The target is a bacterial YdhG-like domain-containing protein: MTNEKENIKVNAFIDRLKQWQEEFKILREIINETELTEDYKWMHPCYTLDDKNVVIIQDFKHYCALLFEKGAIMEDPYQSLIQQTKNVQAARQLRFESLDEVNQRRDEIKWYVEEAIRIEKSGKKVPMKKLKTMICLKNYKQN

The starting design is a 65-residue minibinder: MKLTRVKTSELTFAEMLDFARANPGLDLSNAYDPSDEPEDDEEGGSFVFDDEQMAALRRFKRALQ

Here is the predicted structure of the unmutated complex.
Amino acid sequence: MTNEKENIKVNAFIDRLKQWQEEFKILREIINETELTEDYKWMHPCYTLDDKNVVIIQDFKHYCALLFEKGAIMEDPYQSLIQQTKNVQAARQLRFESLDEVNQRRDEIKWYVEEAIRIEKSGKKVPMKKLKTMICLKNYKQN
Amino acid sequence: MKLTRVKTSELTFAEMLDFARANPGLDLSNAYDPSDEPEDDEEGGSFVFDDEQMAALRRFKRALQ
């Protein structure tokens, strides 16, 4: 039997987990049912479409999460997407605090992963704030 | 070349991804260092940036204010 989708570095990452190991296995299974490619970036399981990052699985002390890189422009019908801090412009999280929660939300998780794929295929970009040149010039001259 | 360490308590993973998206000409793929921090920080780890990347990060953070 083949594990062609399974990334060796992700296997090692999950094998080392002291928390959330079963949750990661289920999240991995759900994502690998889609057309995303399993990769390993920034020391985390990272799932890509044509080498573009779509979703990352993260572990935290008090929850595990799916981090959607373009979360700000995804539809959010379950009202489950979380902005980690007020400064996060594009990325959004789904958070899970138990194995039972992951299992109860399987259809929801799959929906969000497929929505993220739809957004990536659309070519839409998330607008990002930049420091404006006029603001910098104004501040320089005032000094 | 100088390297500056930025803890994930100062720049979260999600914020780092925003930074990378805003600066596509910078190669940030190897910036994350998972060493020595997971127990006191929800995400653990740090990012290690050179002077060019730090200058860009300062501009990025100012744009958020």

The site centres on a largely hydrophobic patch formed by target W42, M43, H44, I56 and L67, with E69 at its edge. Beside it lie the target's Q84–A91 loop and the stretch from M128 to L131. The binder presents its first helix here, supported by loops and the end of its second helix.

All structures and outcomes here are computed predictions, and real binding may differ. Each round edits the best design so far, called the template.

## Round 1: A22L

Binder A22, in the first helix, only grazes target M128. Carrying A22L, the binder is predicted to attach more firmly. The leucine rests against M128, probably burying hydrophobic surface that alanine cannot reach, although binder L17 and D18 give up some packing. A22L joins the template.

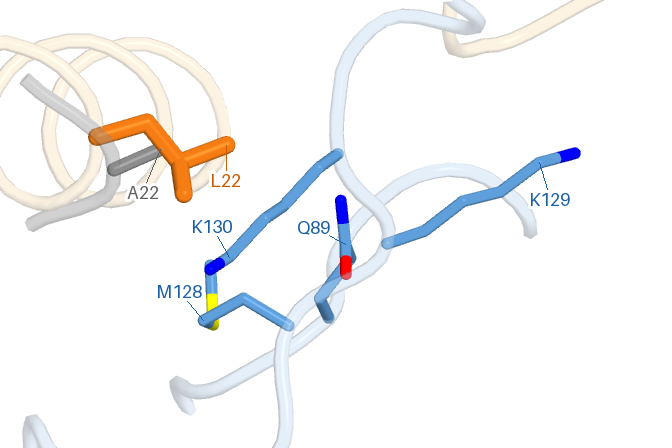
A22L near target Q89, M128, K129 and K130, with the old side chain gray, the new one orange and target residues blue. Each close-up shows one of several predicted models, with close polar atoms joined by dashes; the description keeps to bonds found in a majority of the models.

## Round 2: E15Q

Binder E15, in the first helix, hydrogen-bonds to target T85 and lies against N87. With E15Q, predicted affinity falls far below the template's. Glutamine merely brushes that loop, and binder T12 loses its hydrogen bond to target Q84. The carboxylate may be the better acceptor here, and a new salt bridge from binder E37 to target K18 does not compensate.

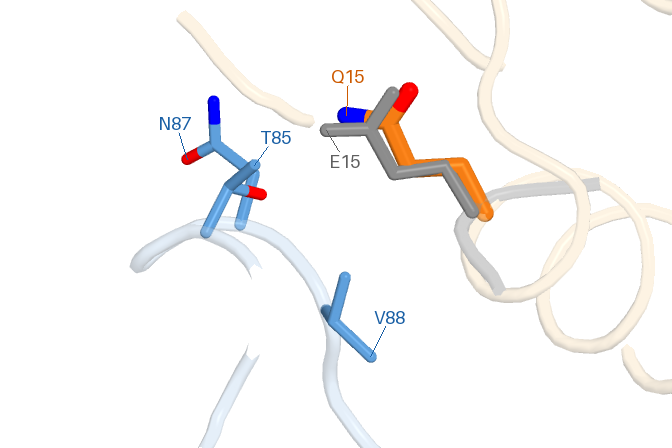
E15Q beside target T85, N87 and V88.

## Round 3: S29N

Binder S29 sits in a loop, just within reach of target W42. Modelled engagement by the S29N variant intensifies. Asparagine makes the same glancing contact, so the contacts do not explain the gain. The template now carries A22L and S29N.

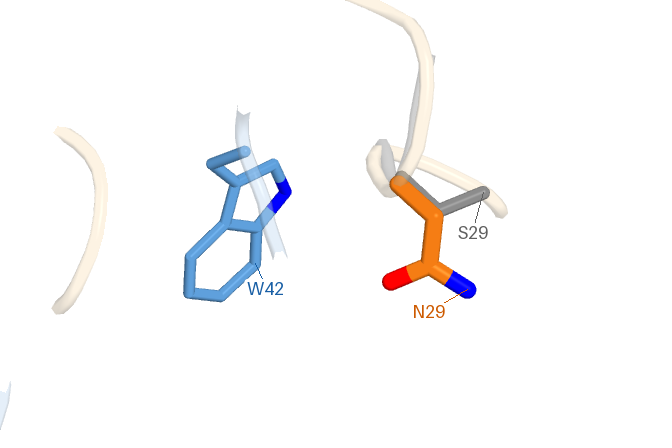
S29N beside target W42.

## Round 4: Y32K

Binder Y32, a loop residue, lies across target W42, M43 and H44. Engineered into the template, Y32K greatly loosens predicted binding. Lysine keeps only W42, and binder T12, A14 and E15 lose contacts too. A slender, charged chain probably cannot cover this patch as a broad ring does.

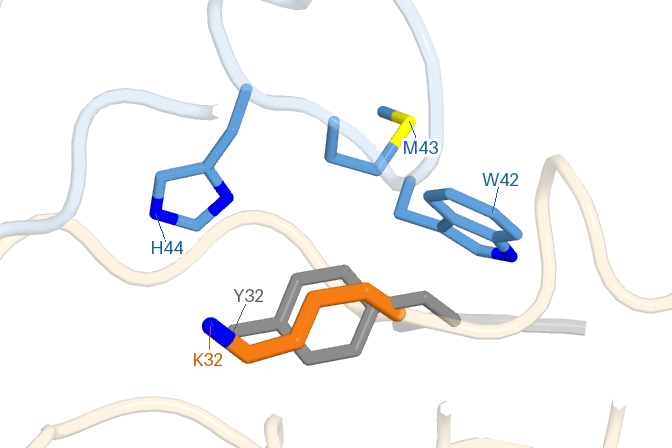
Y32K with target W42, M43 and H44.

## Round 5: A14K and E15S

In the first helix, binder A14 nestles against target L67 and V88, while E15 engages target T85 and N87. Carrying A14K and E15S, the binder is expected to attach far less firmly. It has no reliable placement on the target. Lysine may crowd a tight spot and serine may fall short of T85, but their effects cannot be separated.

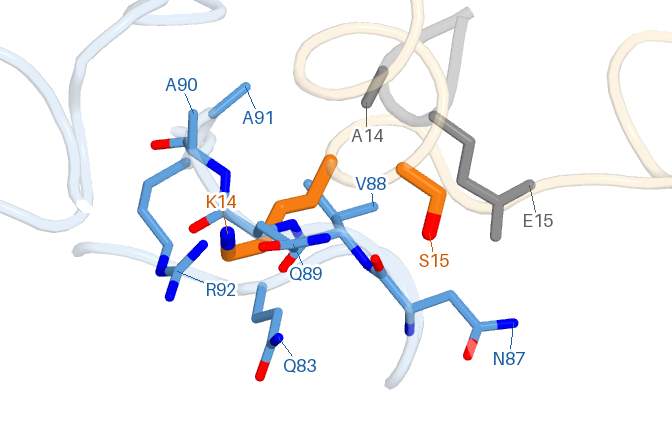
A14K and E15S, overlaid on the template's pose, near target Q83 and N87 through R92.

## Round 6: L17F and L64Q

Binder L17, in the first helix, meets target L67 and E69; binder L64, in the second, meets target N87. With L17F and L64Q, computed affinity diminishes. Phenylalanine additionally reaches target W42 and I56, and glutamine keeps N87, but target Q84 loses its hydrogen bonds to binder T12 and E43. The larger ring may shift the helix, though either edit could be responsible.

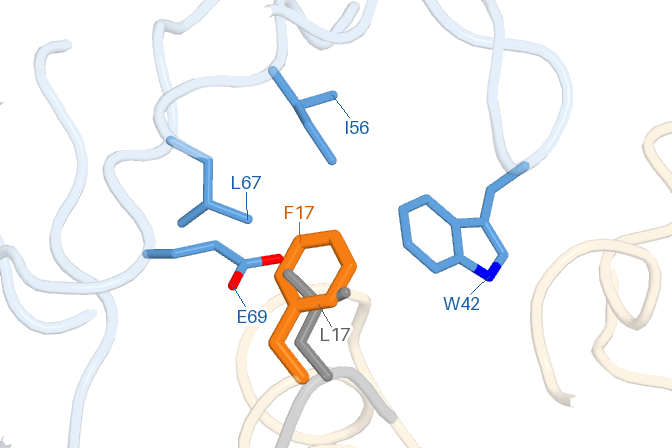
L17F among target W42, I56, L67 and E69.

## Round 7: K61L

Binder K61, in the second helix, has no lasting contact with the target. Predicted engagement by the K61L variant wanes sharply. Leucine finds no partner either, yet contacts elsewhere disappear, including the salt bridge from binder R21 to target E69. The effect looks indirect, and its cause is unclear.

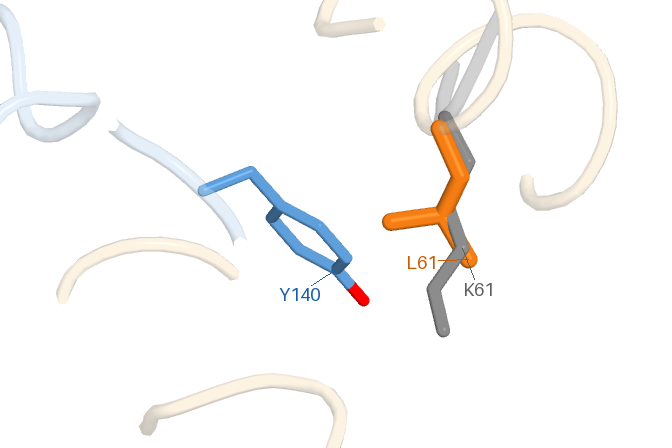
Binder K61L with target Y140.

## Round 8: D18T and E43W

Binder D18, in the first helix, hydrogen-bonds to the backbone of target Q89 and A90 and touches M128. Binder loop residue E43 leans on target F60 and hydrogen-bonds to Q84. Together, D18T and E43W greatly loosen modelled binding. No dependable bound arrangement emerges. Both edits remove hydrogen-bonding carboxylates, so either loss might unseat the binder.

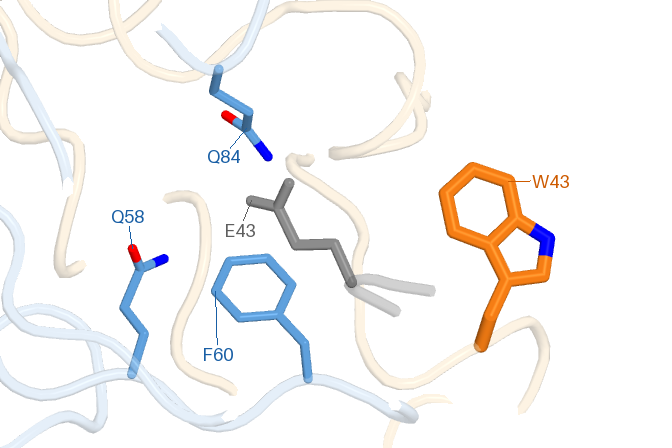
E43W, overlaid on the template's pose, near target Q58, F60 and Q84.

## Round 9: N29Y

Binder N29, the loop asparagine from round 3, skims target W42. Carrying N29Y, the binder is predicted to attach much less firmly. Tyrosine presses against W42 and hydrogen-bonds to target N53, but binder T12, A14 and E15 lose contacts with target Q84, L67 and N87, respectively. Accommodating the ring may pull the first helix out of position.

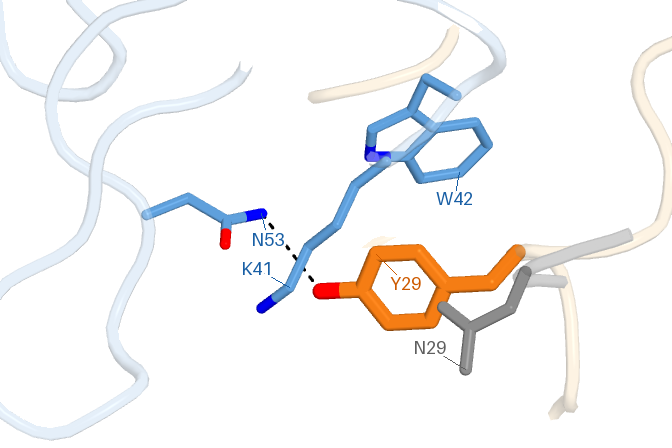
N29Y with target K41, W42 and N53.

## Round 10: T12Y

Binder T12, just before the first helix, sits against target Q84 and hydrogen-bonds to it. With T12Y, expected affinity drops steeply. The variant cannot be placed with confidence. Tyrosine retains a hydroxyl, but carries it on a long, rigid side chain that probably fits poorly so close to the target loop.

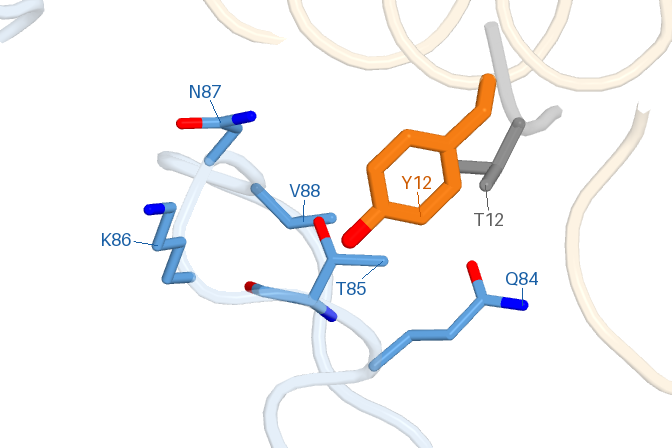
T12Y, overlaid on the template's pose, beside target Q84 through V88.

## Round 11: K7R and D40S

Neither binder K7, in a strand, nor binder D40, in a loop, contacts the target consistently. With K7R and D40S, computed engagement wanes greatly. Serine grazes target K61, and binder A14 leaves target L67. These modest changes explain neither the size of the loss nor which edit causes it.

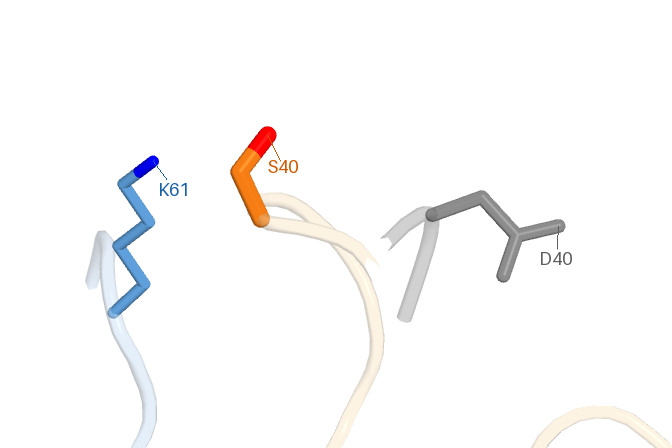
D40S near target K61, with the template overlaid on the variant's pose.

## Round 12: F13Y and L64A

Binder F13, in the first helix, sits among target W42, I56 and L67, while binder L64 touches target N87. Engineered into the template, F13Y and L64A severely loosen predicted binding. The binder's position becomes uncertain. Burying a hydroxyl in a hydrophobic patch is a plausible cost, but trimming L64 may also contribute.

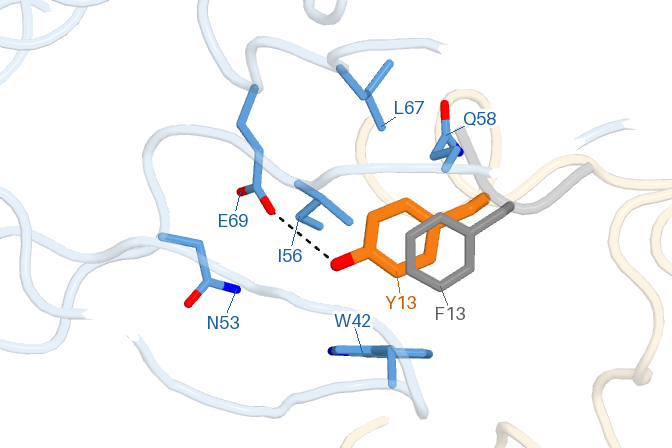
F13Y with target W42, N53, I56, Q58, L67 and E69.

## Round 13: L64P

Binder L64 meets target N87 from the end of the second helix. Carrying L64P, the binder is expected to attach less firmly. Proline holds no stable contact with the target. It lacks leucine's reach and, having no backbone NH, may also fray the last helical turn.

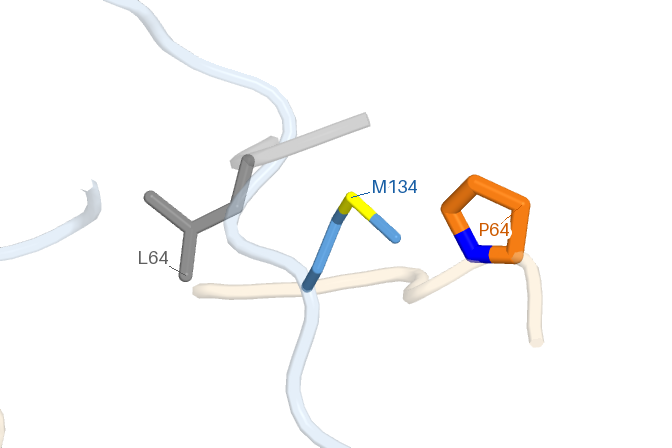
L64P near target M134, with the template overlaid on the variant's pose.

## Round 14: M16F and K61L

Binder M16, in the first helix, lies against target W42, while binder K61 has no regular partner. With M16F and K61L, predicted affinity improves over the template. Phenylalanine keeps the W42 contact, and leucine stays off the target. Since K61L alone fares badly on this same template, the gain appears to depend on M16F, perhaps through better aromatic packing. Both edits join the template.

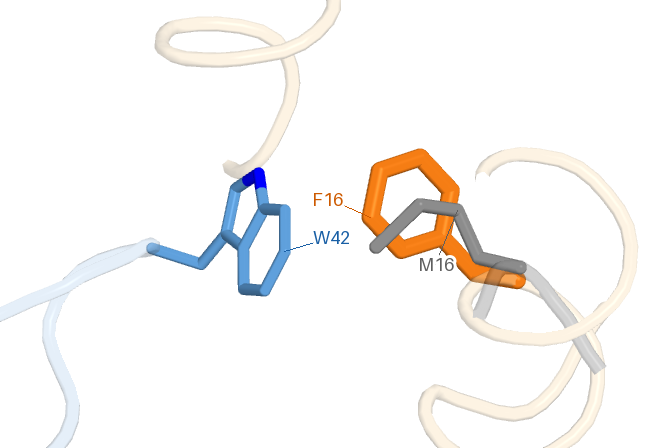
M16F beside target W42.

## Round 15: E42F and E43P

Binder loop residue E42 pairs its backbone with that of target K61 and hydrogen-bonds to Y63; neighbouring E43 engages target F60 and Q84. With E42F and E43P, modelled engagement wanes dramatically. Phenylalanine only brushes F60 and Q84, while proline keeps F60 without the hydrogen bond. Binder P38, E39 and D41 take up contacts there, suggesting that the loop slips register, and binder F13 and A14 lose some packing.

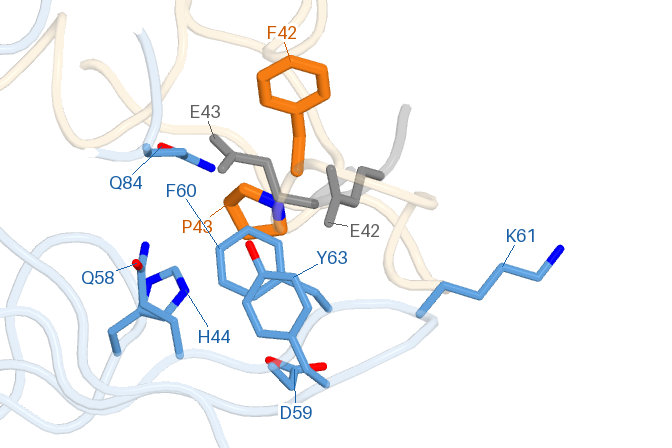
E42F and E43P near target H44, Q58 through K61, Y63 and Q84.

## Round 16: D51E

Binder D51, in the second helix, makes no sustained target contact. With D51E, computed affinity is essentially retained. Glutamate also stays clear of the target and keeps the charge, which probably explains the tolerance. The template keeps D51.

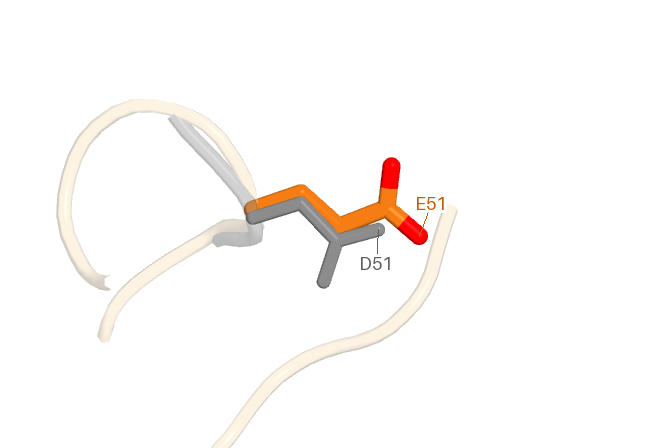
D51E, with no target residue near enough to draw.

## Round 17: Y32D and F60P

Binder Y32 covers target W42, M43 and H44, while binder F60, in the second helix, grazes target Q89. Together, Y32D and F60P greatly loosen expected binding. No trustworthy pose remains. Aspartate removes the aromatic surface and proline may break the helix, so either could account for the loss.

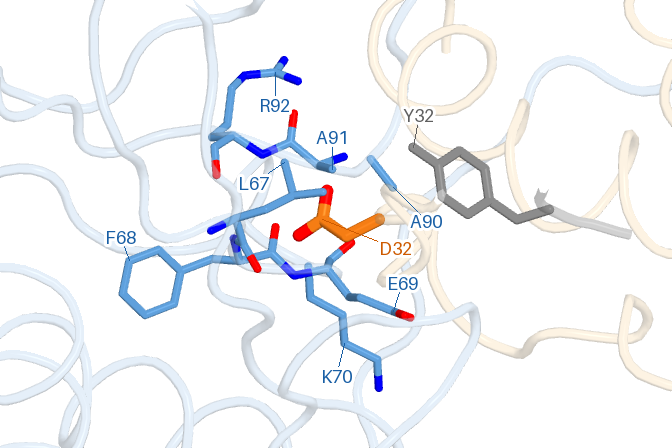
Y32D, overlaid on the template's pose, with target L67 through K70 and A90 through R92.

## Round 18: R21E

Binder R21, in the first helix, forms a salt bridge with target E69, hydrogen-bonds to its backbone and rests on M128. Carrying R21E, the binder is predicted to attach about as firmly. Glutamate keeps only M128, while binder E15, A63 and L64 gain packing against target V88, K130 and Q89, respectively. The salt bridge may be worth little, or these gains may offset it. R21 stays in the template.

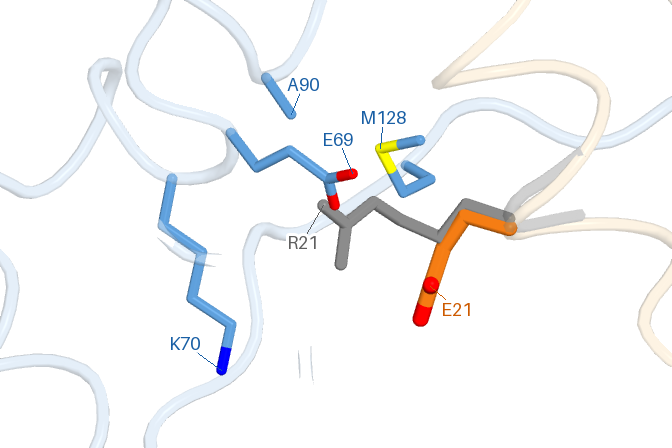
R21E with target E69, K70, A90 and M128.

## Round 19: D18E and R21A

Binder D18 holds the backbone of target Q89 and A90, binder R21 holds target E69, and both touch M128. With D18E and R21A, predicted affinity is greatly diminished. Glutamate keeps those backbone bonds and reaches target V88 and A91, but alanine loses touch with the target, and binder T12 loses its bond to target Q84. The longer acid may displace the helix, or position 21 may need more bulk.

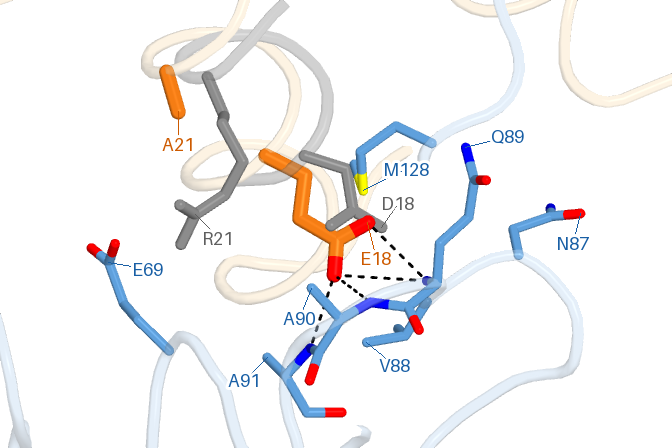
D18E and R21A with target E69, N87 through A91 and M128.

## The final design and what the target wants

The best design comes from round 14, carries M16F, A22L, S29N and K61L, and is predicted to bind far better than the start, with a confidently modelled interface.

Its sequence is: MKLTRVKTSELTFAEFLDFARLNPGLDLNNAYDPSDEPEDDEEGGSFVFDDEQMAALRRFLRALQ

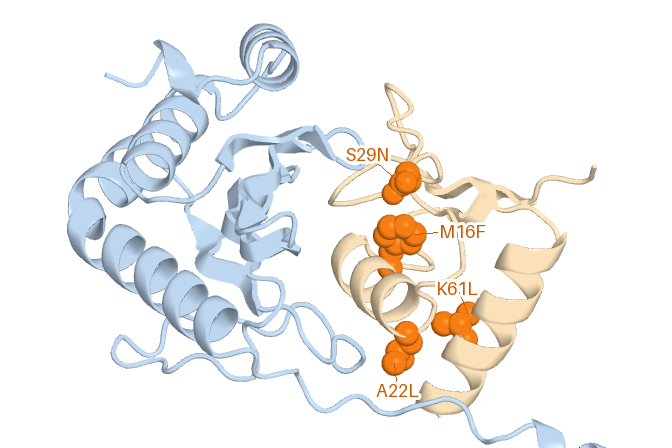
The final complex, with the target pale blue, the binder pale orange and side chains that differ from the start as orange spheres.

The predictions favor a first helix with a closely fitted hydrophobic face: aromatic F13 and F16 against target W42, L17 against W42 and L67, a small A14 beside target L67 and V88, and L22 on target M128. In the following binder loop, they favor aromatic Y32 across target W42 through H44, and asparagine over serine or tyrosine at position 29.

Around that core, they favor polar side chains of the appropriate reach: binder T12 to target Q84, E15 to T85, and D18 to the backbone of Q89 and A90. Binder E42 and E43 hold the flank around target F60, K61, Y63 and Q84, and binder L64 touches target N87. The preferences at binder positions 13, 14, 17, 18, 42 and 43 rest on paired edits and are less certain, while position 21 tolerates either charge.

The predictions argue against bulk at binder position 12, losing the acid at 15 or the ring at 32, and proline at the end of the second helix. They also caution against buying new local contacts at the expense of the first helix's existing ones, and against assuming that residues outside the interface are free to change.